Target, an isochorismatase-like domain-containing protein from Vagococcus: MLQDALIVIDLQRGVHTLEAPLYGLNKVIKGVNDRIDLYREANKAIIFVQHFNETNLVKGSKPWELFSVLKNEPTDSYIDKDTANSFYNTTLLDVLKEKEINSIEFCGAQTEYCVDTAVRFAQGSGYSCYVTPGLHTTSDSELLAAEQIIAHHDNIWRNWFLNN

Starting minibinder, 91 residues: SRLLRFKQIVDDYFAETLALFEEEEMEEFERRLGAIYEEYQRDLGAWERKFGGDLENKQGRKEFLDILNEYFVNVFELFAEFDWELEARNQ

The two are predicted to dock like this:
């Protein structure tokens, strides 16, 4: 089932590192690319969010770039952010209103940070929110394995935030 | 060391998937991996000229780790493409 927009969060080269690799990233990107194909064929909105900072994700640097295997196009929408909240001090709300978006599918990284923040803020702002299982990921934390973090958030979102 | 751990991860990640490649797939994979490795070696060479191999220099260490991560991601992307092609072949 397709929504009005697909928002792909922070699938950037510098988020996947030797010290903190993203769990199952090859399968996540394949699934995200499959969703991009569906949205593009249906002529629906596709929006990429990219995080930047002054350290490891400097805007314009190689680490800041989206993965080269991701199926983004120059004609897609692009949002830059420097906090976990994709809506805070960005043009995302303006883009969603301009395109008359009412329902959103989220995917990307990291599950417990930027993806979770986007889901909760969008739901609180009146959007119908959707997440396809297996299309978001994170790294191991000190306390929890990435797989546990992913499953935990899928459960919370399904029960309290998503329209699935 | 970090370098030794990186090689271990790459070697483990390759071994199981490489066993599934056909001869033509293996030749193309090796060609593209060789190109990635040559780029990595050029980056290391430039780094050595700039910093003299000094990993105690904070900026030098940061740039060295950035080069390693770039190689790590390039290899990941190459592997991902081939993994997806293997999956499609088994449709």
């Amino acid at each position: 089932m397709l929504q009005d927009a697909l928002i792909v969060i922070d699938l950037q080269r510098g988020v996947h590192t030797l010290e903190a690799p993203l769990y199952g990233l090859n399968k996540v990107i394949k699934g995200v690319n499959d969703r991009i194909d569906l949205y593009r064929e249906a002529n629906k909105a596709i929006i990429f969010v990219q995080h930047f900072n002054e350290t490891n994700l400097v805007k314009g640097s190689k680490p800041w770039e989206l993965f080269s295997v991701l199926k983004n196009e120059p004609t897609d929408s692009y949002i830059d952010k420097d906090t976990a909240n994709s809506f805070y001090n960005t043009t995302l709300l303006d883009v969603l209103k301009e395109k008359e978006i009412n329902s959103i599918e989220f995917c990307g990284a990291q599950t417990e940070y930027c993806v979770d923040t986007a889901v909760r803020f969008a739901q609180g702002s009146g959007y119908s929110c959707y997440v396809t299982p297996g299309l978001h990921t994170t790294s191991d934390s000190e306390l929890l394995a990435a797989e546990q973090i992913i499953a935990h958030h899928d459960n919370i979102w399904r029960n309290w935030f998503l329209n699935n | 060391s970090r370098l030794l751990r990186f090689k271990q991860i790459v070697d483990d990640y390759f071994a199981e998937t490489l066993a599934l490649f056909e001869e033509e797939e293996m030749e193309e994979f090796e060609r593209r991996l060789g190109a990635i490795y040559e780029e990595y070696q050029r980056d290391l060479g430039a780094w050595e000229r700039k910093f003299g191999g000094d990993l105690e220099n904070k900026q030098g260490r940061k740039e060295f780790l950035d080069i390693l991560n770039e190689y790590f991601v390039n290899v990941f992307e190459l592997f991902a493409e081939f993994d997806w092609e293997l999956e499609a072949r088994n449709q």

The site comprised target loop residues His16 to Glu19, Pro21 and Phe67 to Val69, with helical Arg13, Leu25, Asn26, Ile29, Lys30, Asn33 and Lys62. Binder helix 3 made most contacts, while helix 1 reached target Leu18 and Glu19. Every structure was predicted, and every binding outcome was inferred from those predictions without measurement. Each variant was made from, and compared with, the best design so far, termed the incumbent.

The binder replacements p.Gly34Ala and p.Phe79Glu were together predicted to be helpful and were carried forward. Neither position, in helices 2 and 3 respectively, steadily touched the target before or after. Elsewhere, binder Phe6, Leu65 and Asn69 gained contacts with target Glu19, while some packing against target Lys62 and Val69 disappeared. Alanine may have stabilized its helix, but neither replacement was tested alone.

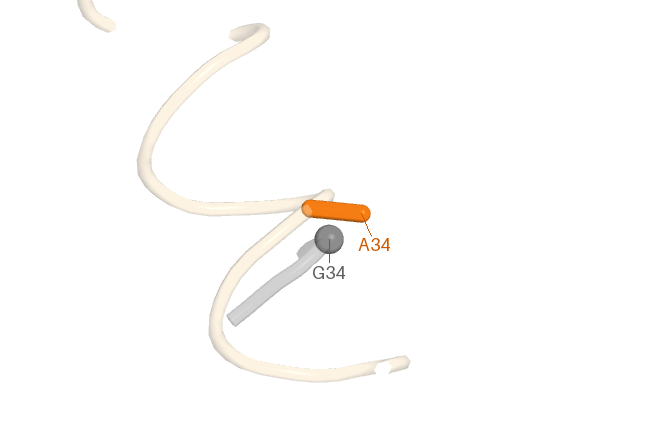
Replacement p.Gly34Ala, with the old side chain gray and the new orange; target residues, blue in close-ups, are too distant to appear. In every panel, a dashed line is a polar contact in that particular model; the text goes by what most predictions agree on, which may be fewer bonds.

Combining p.Phe72Tyr and p.Phe76Lys in helix 3 was predicted to be very harmful. Binder Tyr72 preserved the packing against target His16, Thr17 and Leu18. Binder Lys76 still met target His16, Leu25 and Asn26 but lost Ile29 and Phe67, suggesting that a flexible, charged chain covered this largely hydrophobic patch poorly.

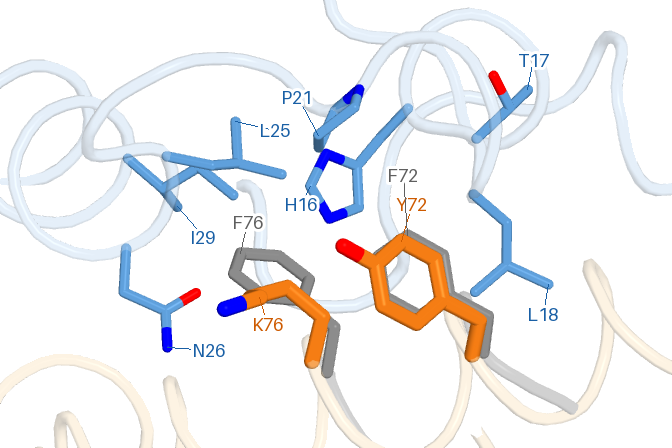
Replacements p.Phe72Tyr and p.Phe76Lys near target His16, Thr17, Leu18, Leu25 and Ile29.

A variant carrying p.Leu68Phe and p.Val73Leu, both in helix 3, was predicted to bind far worse. Binder position 68 only grazed target Leu18 with either side chain. Binder Val73 had rested on target Arg13 and Phe67, whereas leucine exchanged Phe67 for His16. The longer chain may have fitted badly, although added bulk at position 68 could also have mattered.

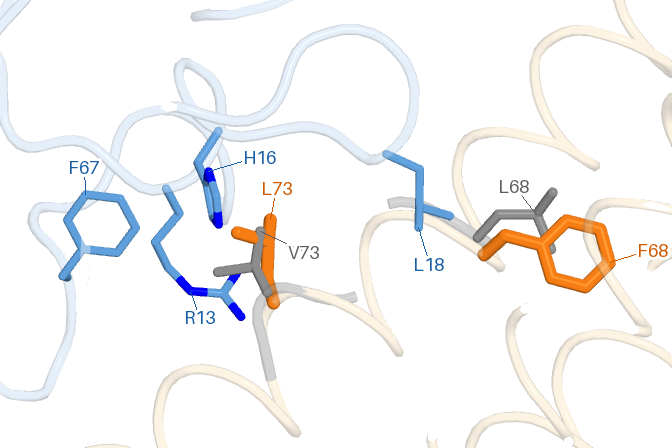
Replacements p.Leu68Phe and p.Val73Leu with target Arg13, His16, Leu18 and Phe67.

With p.Phe76Leu and p.Glu77Asp, predicted binding was far worse. In the incumbent, binder Phe76 covered the hydrophobic patch, and neighboring Glu77 formed a salt bridge with target Arg13 and hydrogen bonds to the backbone and side chain of target Ser68. The variant could not be placed reliably, so its contacts were unknown; shrinking both residues plausibly weakened adjacent anchors.

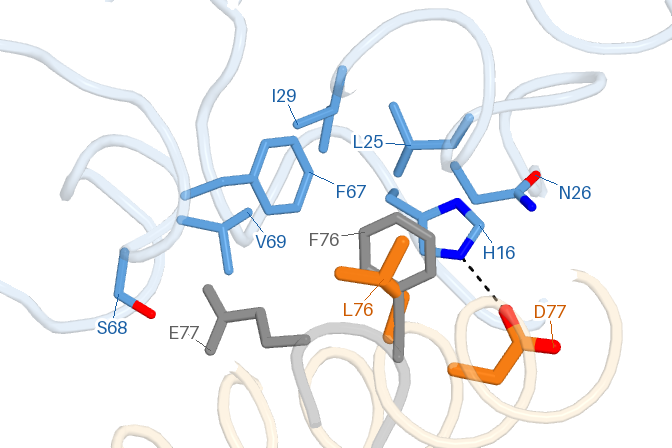
Replacements p.Phe76Leu and p.Glu77Asp near target His16, Leu25, Ile29, Phe67 and Ser68.

The helix 3 pair p.Lys62Arg and p.Glu70Asp was predicted to be harmless, without displacing the incumbent. Binder position 62 remained at the fringe, near target Thr55, and binder Asp70 retained the salt bridge to target Arg13. Conservation of both charges may explain the tolerance.

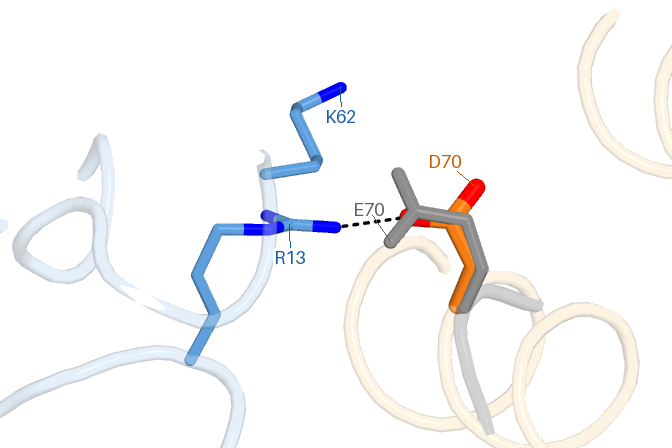
Replacement p.Glu70Asp with target Arg13 and Lys62.

Introducing p.Leu65Met and p.Glu87Pro left predicted binding about the same, and neither was kept. Binder Met65 lay against target Glu19 as leucine had. Binder Glu87 had only brushed target Lys30, and proline made no lasting contact. Proline disrupts helices but was perhaps accommodated this near the chain's end.

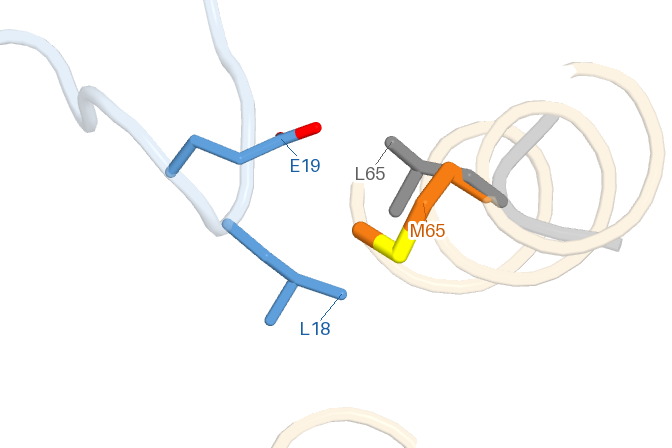
Replacement p.Leu65Met beside target Leu18 and Glu19.

In helix 1, p.Glu22Ile was predicted to be neutral and was not retained. Neither side chain engaged the target. Binder Leu65 and Asn69 lost their contacts with target Glu19, which suggested that these were dispensable.

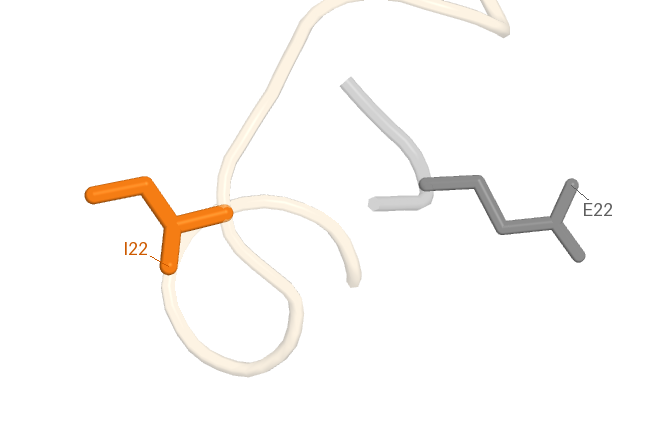
Replacement p.Glu22Ile, with the old binder overlaid on the new pose and no target residue close enough to draw.

On its own, p.Phe76Lys was predicted to be very harmful. Lysine kept target His16 and Asn26 but lost the ring's nonpolar partners, target Leu25, Ile29 and Phe67. This replacement thus sufficed for a large predicted loss without p.Phe72Tyr, probably through lost hydrophobic packing.

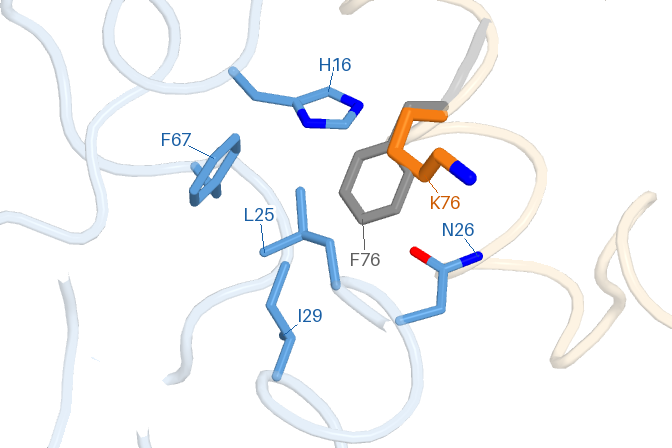
Replacement p.Phe76Lys among target His16, Leu25, Asn26, Ile29 and Phe67.

The variant with p.Leu65Glu and p.Glu77Arg was predicted to bind far worse. No dependable pose emerged. Judging from the old contacts, binder Glu65 would have faced target Glu19, and binder Arg77 would have faced target Arg13 in place of a salt bridge. Like charges may have repelled at either position.

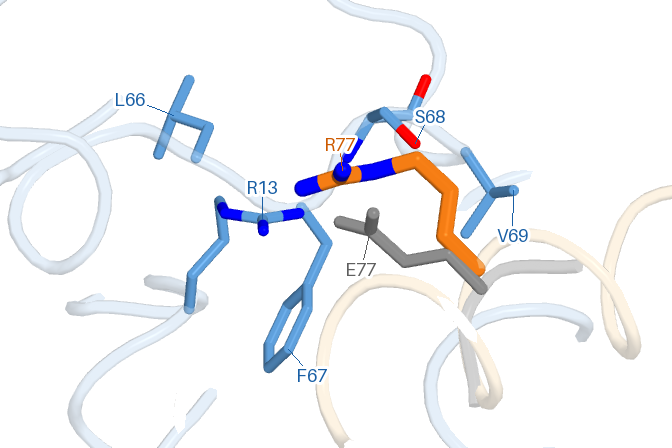
Replacement p.Glu77Arg, overlaid on the incumbent's pose, with target Arg13 and Leu66 to Val69.

Replacement p.Phe76Tyr was predicted to be harmful, though less so than lysine. The ring still packed against target His16, Leu25, Asn26 and Phe67 but no longer against Ile29. The added hydroxyl probably suited these nonpolar surroundings poorly or shifted the ring.

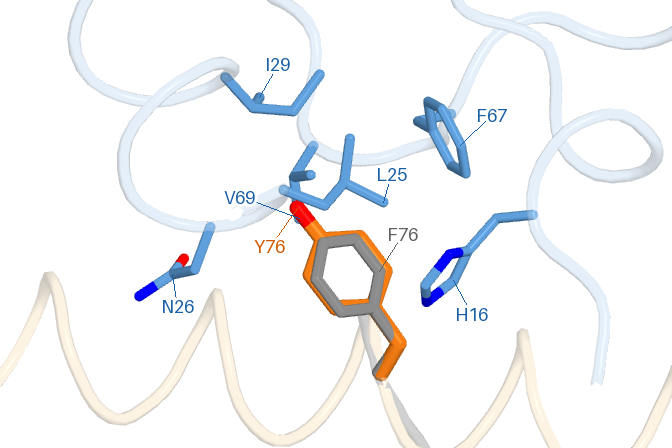
Replacement p.Phe76Tyr among target His16, Leu25, Asn26, Ile29 and Phe67.

Carrying p.Glu77Asp alone, the binder was predicted to bind worse. Aspartate preserved the salt bridge to target Arg13 and the hydrogen bonds to target Ser68, so its own polar contacts did not explain the result. However, it no longer packed against Arg13, which also lost its salt bridge to binder Glu70. The shorter chain may have strained this network.

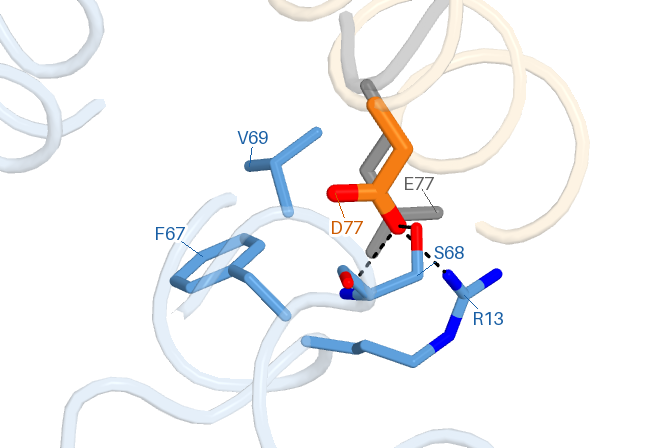
Replacement p.Glu77Asp with target Arg13, Phe67, Ser68 and Val69.

Together, p.Leu68Val and p.Glu70Asp were predicted to be harmful. Binder Asp70 still paired with target Arg13, and binder Val68, like leucine, scarcely reached target Leu18. Packing against that target residue shifted from binder Val10 to Ile9. Because Asp70 had been tolerated in another pair, suspicion fell on valine, a poorer helix former, but it was not tested separately.

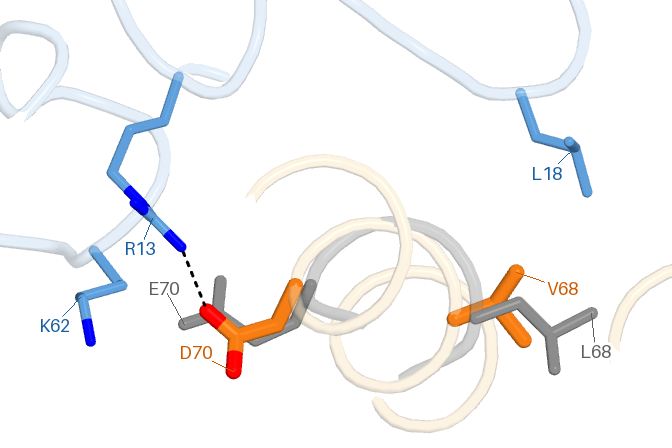
Replacements p.Leu68Val and p.Glu70Asp with target Arg13, Leu18 and Lys62.

A variant combining p.Phe29Lys in helix 2 with p.Trp84Phe in helix 3 was predicted to bind better and became the incumbent. Binder position 29 had no persistent target contact in either form. Binder Phe84 gave up tryptophan's hydrogen bond and packing with target Asn26 but kept target Ile29, Lys30 and Val69. Binder Ala80 now met target Val69, and binder Glu87 formed a salt bridge with target Lys30. The smaller ring may have let the helix settle closer, although the two replacements' contributions were not separated.

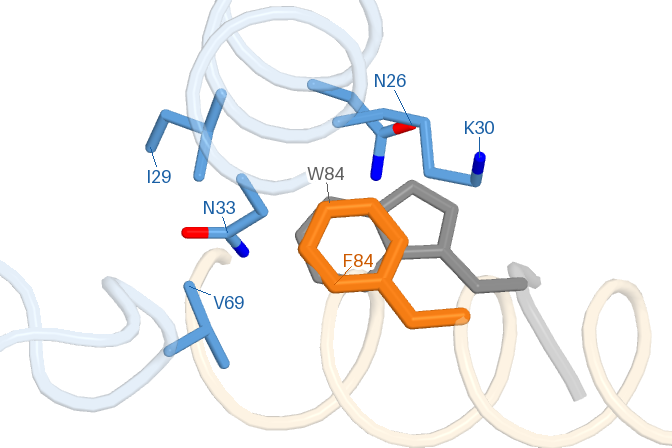
Replacement p.Trp84Phe with target Asn26, Ile29, Lys30, Asn33 and Val69.

The helix 1 replacement p.Phe6Leu was predicted to be helpful and was carried forward. Leucine packed against target Leu18 and Glu19 just as phenylalanine had, while binder Glu87 lost its contacts with target Lys30. The contacts did not explain the gain; a smaller aliphatic chain may simply have fitted the loop better.

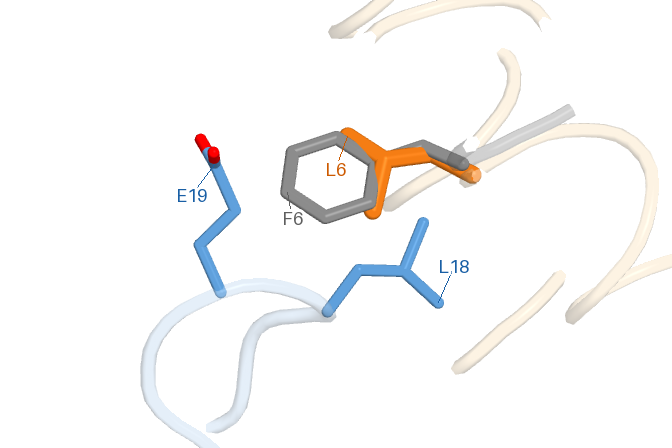
Replacement p.Phe6Leu beside target Leu18 and Glu19.

Near the start of helix 1, p.Arg2Asn was predicted to be harmless, and the incumbent stood. Arginine's salt bridge to target Glu19 vanished, and asparagine found no steady partner. Binder Leu6 also left that glutamate, while binder Leu65 and Asn69 engaged it, possibly in compensation.

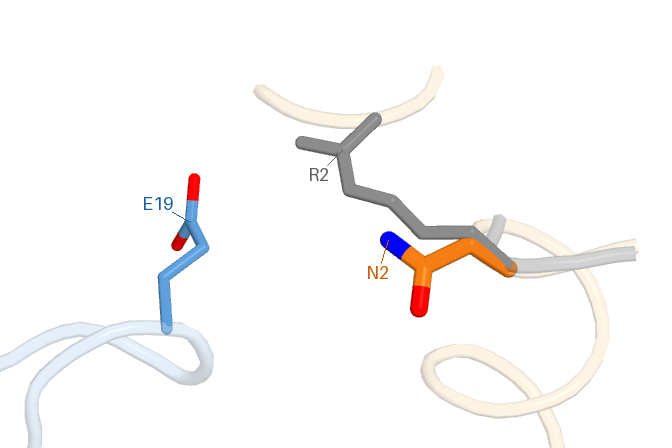
Replacement p.Arg2Asn beside target Glu19.

The best design overall carried p.Phe6Leu, p.Phe29Lys, p.Gly34Ala, p.Phe79Glu and p.Trp84Phe. It was predicted to bind far better than the starting design, with a confidently modelled interface.

Final sequence: SRLLRLKQIVDDYFAETLALFEEEEMEEKERRLAAIYEEYQRDLGAWERKFGGDLENKQGRKEFLDILNEYFVNVFELEAEFDFELEARNQ

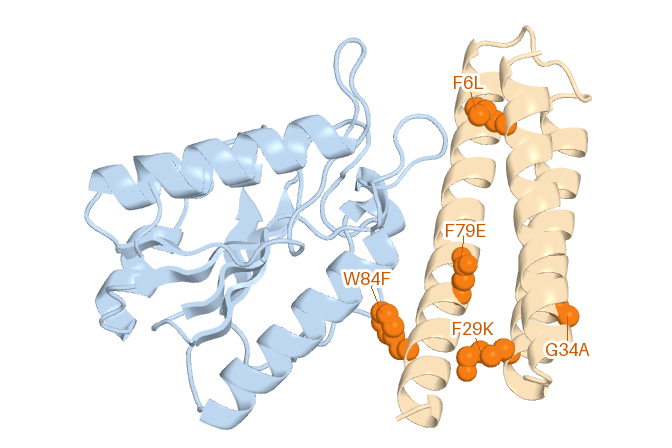
The final complex, with the target pale blue, the binder pale orange and side chains differing from the start as orange spheres.

The predictions favored an interface carried by binder helix 3, with phenylalanine at position 76 against target Leu25, Ile29 and Phe67, and glutamate at 77 spanning target Arg13 and Ser68. Around these, the favored design placed binder Phe72 on target His16 to Leu18, compact Val73 on target Arg13 and Phe67, and Phe84 on target Ile29, Lys30 and Val69. Binder Asn69, Asn74 and Asp83 supplied hydrogen bonds but were never varied. On helix 1, leucine was preferred to phenylalanine at position 6, and the salt bridge from position 2 appeared optional. The predictions disfavored lysine or tyrosine at binder position 76 and a shorter acid at 77. Paired replacements also argued, less specifically, against like charges facing target Arg13 or Glu19 and against resizing binder Leu68 or Val73.